# Shaping a minibinder for an anti-anti-sigma factor

The starting design is a helical minibinder of 94 residues, set against an anti-anti-sigma regulatory factor from Pseudomonadota.

Target sequence: MSSVIVDEQGSEVIISINGRFDFNILQEFRDAYSSLESSSKAFVVDLGKTEYIDSSALGMLLNMKNHLGSDDQGIEIRNCQPNLKKIFSIAHFDKKFLFK

Starting binder: SNMLSEEELKKLSREELELELDMAIAWAGLELAKAGDEKVIEAFKEGLRAAEKGNYEELKEKAREVAKKSKGRAKEVMEYIVAILEALEEVEAQ

Co-folded model of the target and the binder:
């Protein structure tokens, strides 16, 4: 079972993905960054409890970036596990997202 | 998979093709990581570094090299990257 948890802390919105980051959570993920007054927020995608990603997850991250614009605040990907970091490195995501 | 045909790629704008390329590269990262062949991964990364410097011909050459050394989904994704790059070249030629 996968889940999307959204936590708003001041000007930061933290989107935590538990379990599988795949097409099944597309709507929840899209709603997390597009359904509220999100234009002035800094977004964090927390993958600390993310066990699996697929090509749809990578596309969802790129679509999020496209939706929010590439400008000042960038999207932070946080707590990514080592096996996922390898995927992101080969995918050239370290040039598109801030990894912490 | 959501691979577009050559005819569908020809209908995309430059910006749409660039997004499609980014998505294909991301997909390639997943497939190459699964395969675990470090020589193939490095060859692909060399192509990506060349593209950062504007040398998309080298990326295309590296994608073809990786495709020859790959099987299944990884091979298909590399061939798709080549197709996208060829479509981008057509847009630039017009």
């Amino acid at each position: 079972m996968s889940s999307v948890i959204v936590d708003e802390q001041g000007s930061e919105v933290i989107i935590s993905i538990n379990g599988r980051f795949d097409f099944n959570i597309l709507q929840e993920f899209r709603d997390a960054y597009s359904s509220l007054e999100s234009s002035s927020k800094a977004f964090v995608v927390d993958l600390g409890k993310t066990e699996y990603i697929d090509s749809s997850a990578l596309g969802m991250l790129l679509n999020m970036k496209n939706h929010l614009g590439s400008d000042d605040q960038g999207i932070e990907i946080r707590n990514c596990q080592p096996n996922l970091k390898k995927i992101f490195s080969i995918a050239h995501f370290d040039k598109k997202f801030l990894f912490k | 998979s959501n691979m577009l045909s050559e005819e569908e790629l020809k209908k995309l704008s430059r910006e749409e093709l660039e997004l499609e390329l980014d998505m294909a590269i991301a997909w390639a990262g997943l497939e190459l990581a699964k395969a675990g062949d470090e020589k193939v991964i490095e060859a692909f990364k060399e192509g990506l570094r060349a593209a950062e410097k504007g040398n998309y011909e080298e990326l295309k050459e590296k994608a073809r090299e990786v495709a020859k050394k790959s099987k299944g989904r990884a091979k298909e994704v590399m061939e798709y990257i080549v197709a996208i790059l060829e479509a981008l070249e057509e847009v630039e030629a017009q």

Binder helix 2 lays M23, A26, L30 and A33 across a largely nonpolar target surface that includes L62, L58, F93 and I87. Helix 3 runs past target I90 and H92, and salt bridges link binder D22 and E38 to target K96 and K86.

All structures and outcomes here come from comparing computed models, not from measurement. Each trial makes one or more swaps in the reference, meaning the best design so far.

## Along the two contact helices

What would you expect from A33V? Much weaker predicted binding. Binder A33, on helix 2, rests against target I87, and with valine the complex cannot be placed reliably. The branched side chain may be too bulky for this spot.

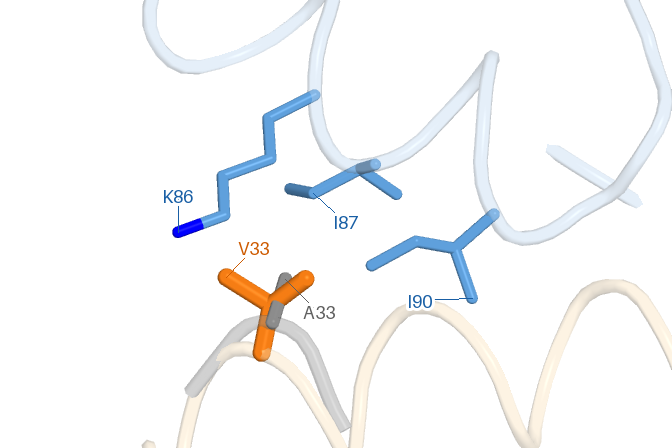
A33V near target K86, I87 and I90, with the old side chain gray, the new one orange and target residues blue. Throughout, dashed lines are the polar contacts of just the one model drawn; only those that persist from model to model count as bonds in the text.

M23I/L30F: keep or toss? Toss; predicted binding worsens. Both helix 2 positions hold their partners, target L62 for the first and D54, S55 and I87 for the second. Binder L19 gains target N66, but binder I25 and L32 lose target A91 and I90. The new shapes may shift the helix, though neither swap can be singled out.

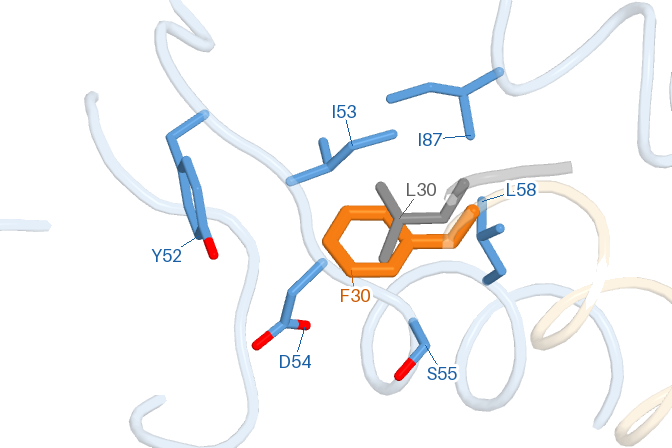
L30F beside target D54, S55, L58 and I87.

Does E52Q reduce binding? Yes, sharply, in the prediction. On binder helix 3, E52 lies against target H92 and hydrogen-bonds to it, whereas the glutamine variant has no trustworthy pose. The two side chains are similar in size, so the negative charge probably matters.

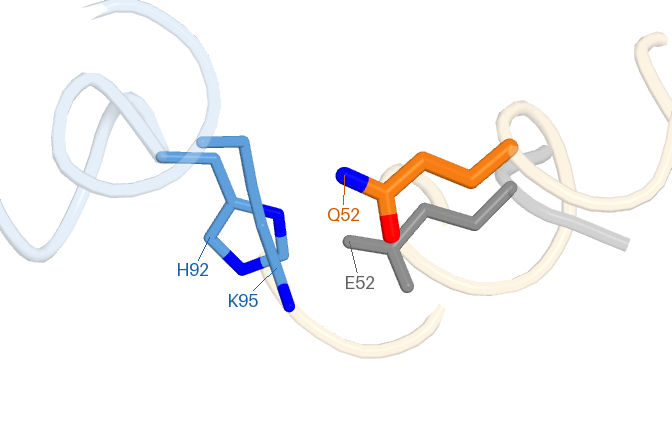
E52Q beside target H92 and K95.

What would you expect from L19I/A33L? Far weaker binding in the model. On helix 2, binder L19 only grazes target N63, while A33 sits on target I87. No dependable arrangement emerges after the swaps. Crowding at 33 would echo the valine result, but L19I may contribute too.

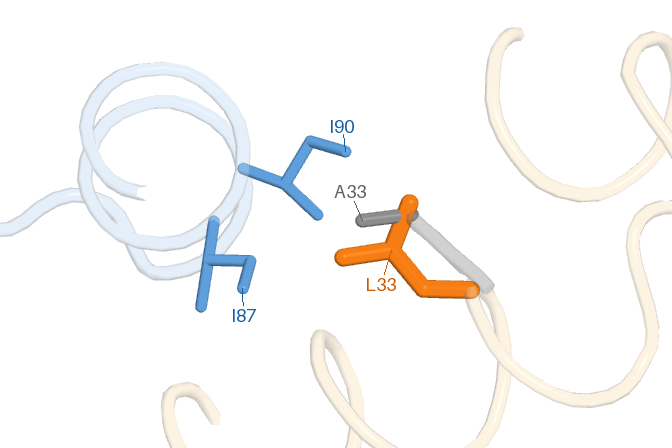
A33L near target I87 and I90.

K45D/L48F: keep or toss? Either; predicted binding is about the same, and the reference stays. On helix 3, position 45 trades a hydrogen bond to target S89 and contact with I90 for a hydrogen bond to H92. The phenylalanine keeps target H92 and reaches K95. These gains may be offset as binder I25 loses target A91 and binder E38 loses its salt bridge.

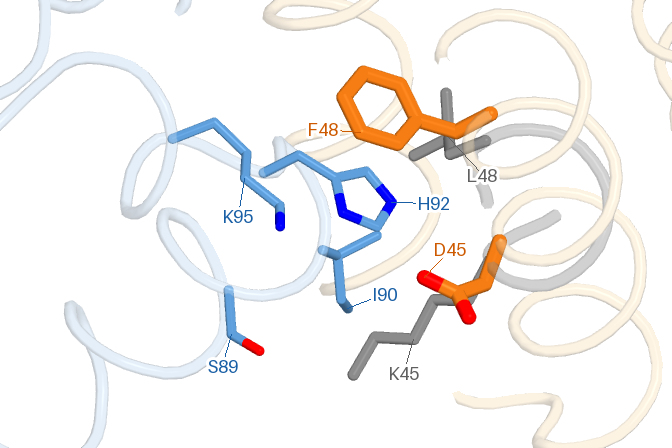
K45D/L48F with target S89, I90, H92 and K95.

## The binder's periphery and the middle of helix 2

Does M3F/E79K reduce binding? No, it increases predicted binding, and this becomes the reference. Binder position 3 lies in the N-terminal loop and 79 in helix 5. Neither touches the target consistently before or after, so the contacts leave the gain unexplained.

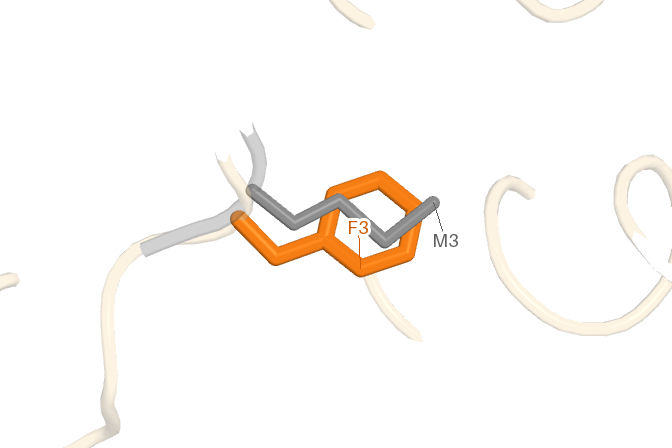
M3F, with no target residue close enough to draw.

What would you expect from M23N? Weaker binding, the model suggests. Binder M23 lies snugly over target G59 and L62, which asparagine merely brushes. A shorter, polar side chain probably covers this nonpolar patch less well.

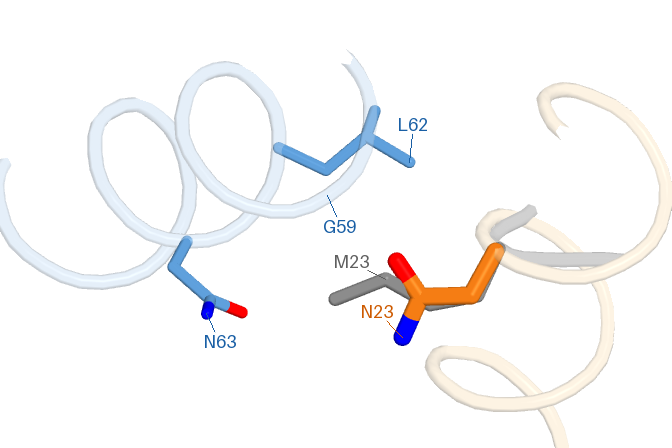
M23N facing target G59, L62 and N63.

A26E: keep or toss? Toss; modelled binding worsens greatly. Binder A26 nestles against target L58 and F93, and with glutamate no convincing complex forms. The swap likely forces both bulk and charge into a tight, oily site.

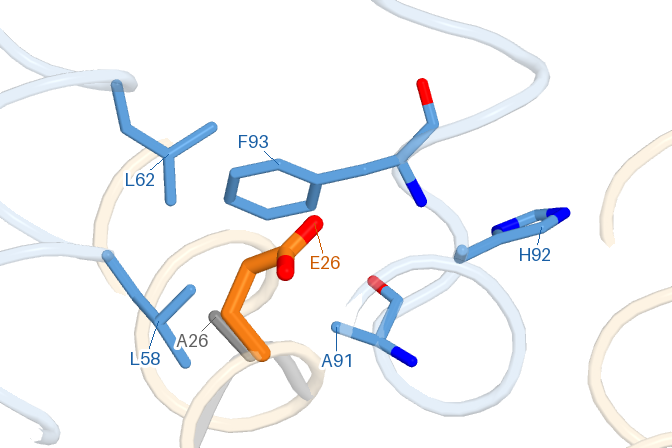
A26E laid onto the reference pose, among target L58, L62, A91 and F93.

Does S1N/M78I reduce binding? No, predicted binding rises, and both swaps join the reference. Binder S1 has no lasting target contact, while asparagine lightly touches target S55 and S56. Position 78, in helix 5, stays out of the interface. The new polar contact may help, but the two swaps are not tested apart.

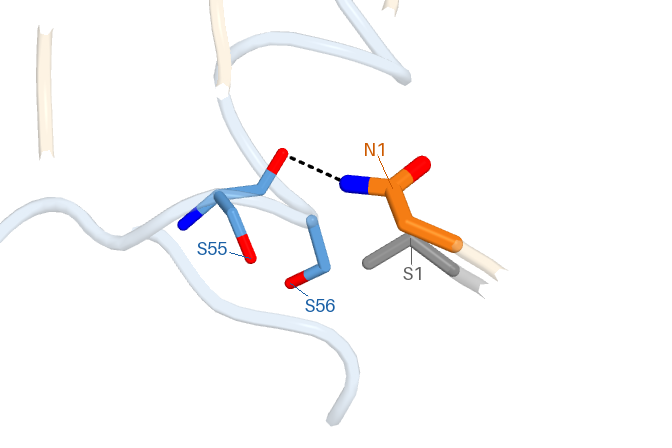
S1N near target S55 and S56.

## Around target I87, I90 and H92

What would you expect from L32A/A33G? Much weaker computed binding. In the reference, binder L32 skims target I90 and A33 meets target I87, but the variant has no reliable placement. Both swaps remove nonpolar surface, and glycine may also loosen helix 2.

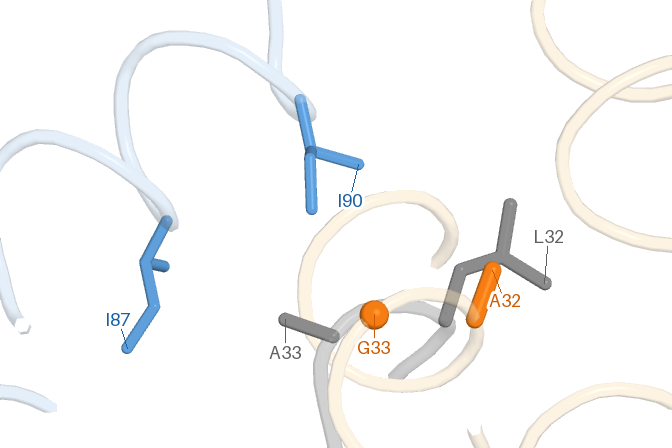
L32A/A33G opposite target I87 and I90.

A33S: keep or toss? Toss; predicted binding falls steeply. Serine still meets target I87, so no lost contact at this position explains the drop. Its hydroxyl may be poorly accommodated against a hydrocarbon side chain. Together with the earlier swaps, this suggests a site suited to something both small and nonpolar.

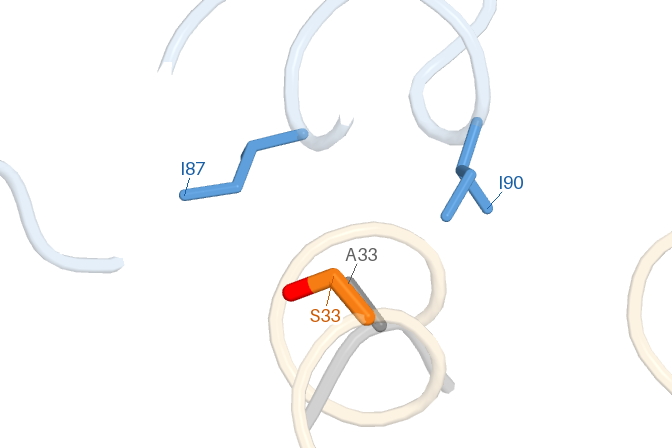
A33S beside target I87 and I90.

Does E52G reduce binding? Yes, the predicted loss is large. In the current reference, binder E52 hydrogen-bonds to target H92, forms a salt bridge with K95 and lies against both. Glycine keeps none of this. As with glutamine, losing the carboxylate is a plausible cause.

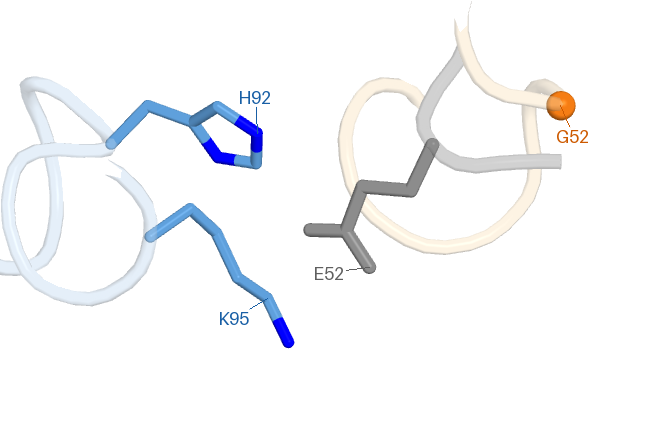
E52G opposite target H92 and K95.

## Across the face, from target N66 to K86

What would you expect from L19F? Stronger predicted binding, and it becomes the reference. Where leucine only grazes target N63 and N66, phenylalanine settles against both and against L62. The broad ring seems to fill out this edge of the interface, even though binder D22 loses contact with target L62.

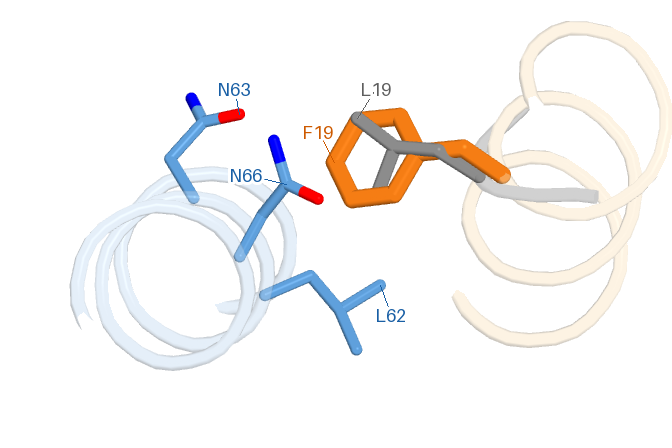
L19F against target L62, N63 and N66.

F19M/I41E: keep or toss? Toss; binding worsens in the model. Methionine holds target L62 and N63 but lets go of N66. On helix 3, the new glutamate stays on target I90 and bridges to K86, while binder E38 loses that bridge and binder E52 loses its own to target K95. Binder K45 shifts from target S89 toward H92, and binder L48 gains target A91. The new charge pair seems only to replace an old one, though either swap could cause the decline.

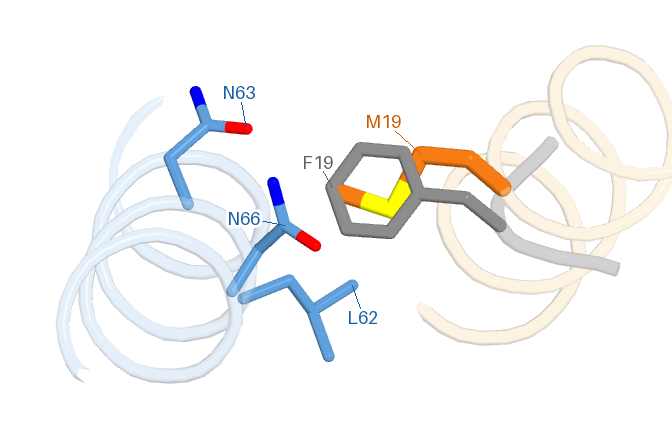
F19M beside target L62, N63 and N66.

Does A26T reduce binding? Yes, heavily, by prediction. Alanine fits against target L58 and F93, but threonine leaves the pose uncertain. Given the glutamate result, this site appears intolerant of added size, polarity or both.

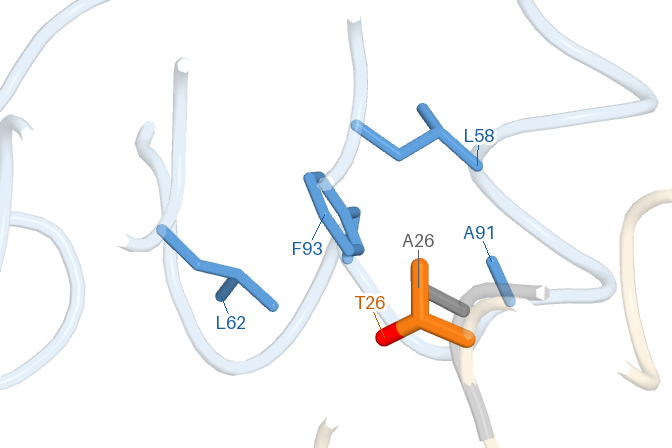
A26T among target L58, L62, A91 and F93.

What would you expect from E38A/K45E? Far weaker predicted binding. On helix 3, alanine gives up the salt bridge to target K86, and glutamate at 45 loses the hydrogen bond to target S89, barely reaching S89 and I90. Binder L32 and A33 also come away from target I90 and I87. These polar links may together hold this end of the interface closed.

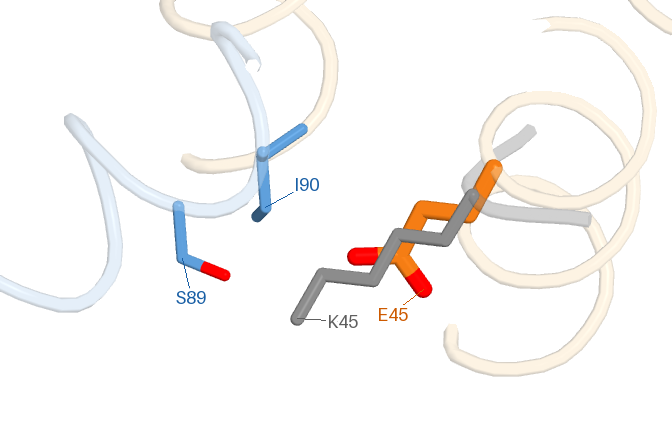
K45E near target S89 and I90.

F19E/G36Y: keep or toss? Toss; computed binding is much worse. Glutamate retains just a faint touch on target N66, and binder loop position 36 has no regular target contact with either side chain. Binder I25 and A33 pick up target A91 and K86, but binder K45 and E52 lose packing on target S89 and H92, and the bridge to K95 breaks. Losing the ring at 19 probably hurts, and replacing a loop glycine might too.

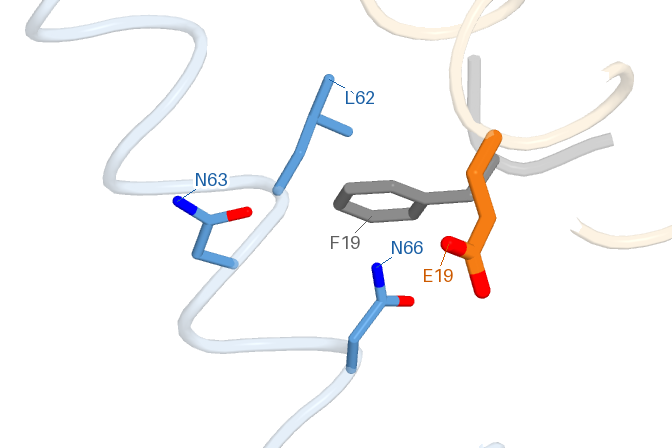
F19E beside target L62, N63 and N66.

Does L32F reduce binding? Yes, a large drop is predicted. The ring meets target I90 as leucine does, yet binder F44 loses I90, binder K45 loses packing on target S89, and binder E38 loses its salt bridge. The extra bulk may push helix 3 out of position.

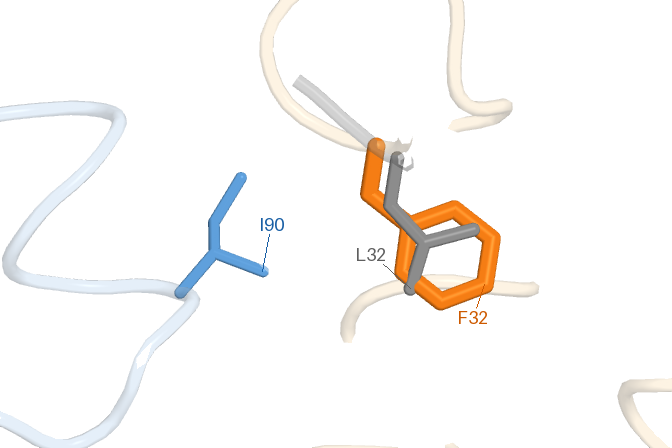
L32F against target I90.

What would you expect from L30I/E38D? Weaker binding, according to the model. Isoleucine keeps target D54, S55 and I87 and adds L58, while the shorter aspartate hardly reaches target K86. Binder I25 gains target A91, but binder A33 loses target I87. The missing salt bridge may outweigh the added packing, although the swaps are not separated.

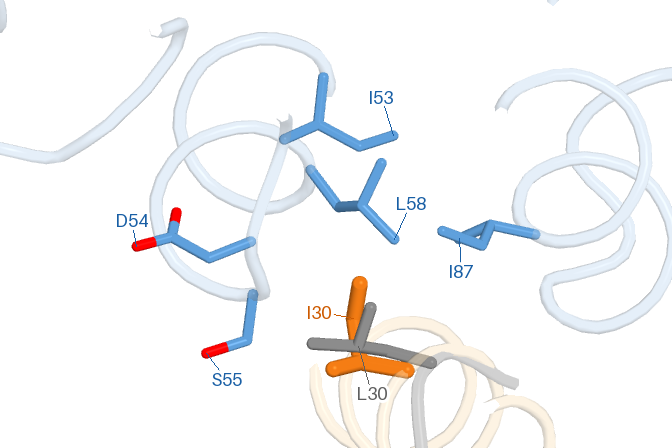
L30I among target D54, S55, L58 and I87.

## What the target wants

The best design carries S1N/M3F/L19F/M78I/E79K. It is predicted to bind far better than the start, with a confidently modelled interface in which binder N1 hydrogen-bonds to target S55.

Final binder: NNFLSEEELKKLSREELEFELDMAIAWAGLELAKAGDEKVIEAFKEGLRAAEKGNYEELKEKAREVAKKSKGRAKEVIKYIVAILEALEEVEAQ

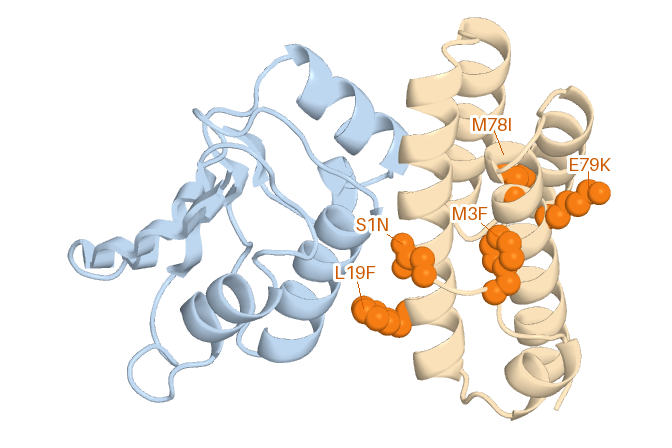
The final complex, with the target pale blue, the binder pale orange and side chains that differ from the start as orange spheres.

On binder helix 2, the predictions favor alanine at 26, against target L58 and F93, and at 33, against target I87. Around these they favor an aromatic ring at 19 and methionine at 23, both over target L62, and leucines at 30 and 32.

On helix 3, they favor glutamate at 52 for target H92 and K95 and, less certainly, glutamate at 38 for target K86. Binder I41, F44 and K45 cover target I90, and L48 meets target H92, though 45 and 48 show some latitude when changed together. Binder D22 and W27 also make contact but are never varied.

The predictions argue against bulk or polarity at binder positions 26 and 33, a short polar residue at 23, a ring at 32, and removing the negative charge at 52.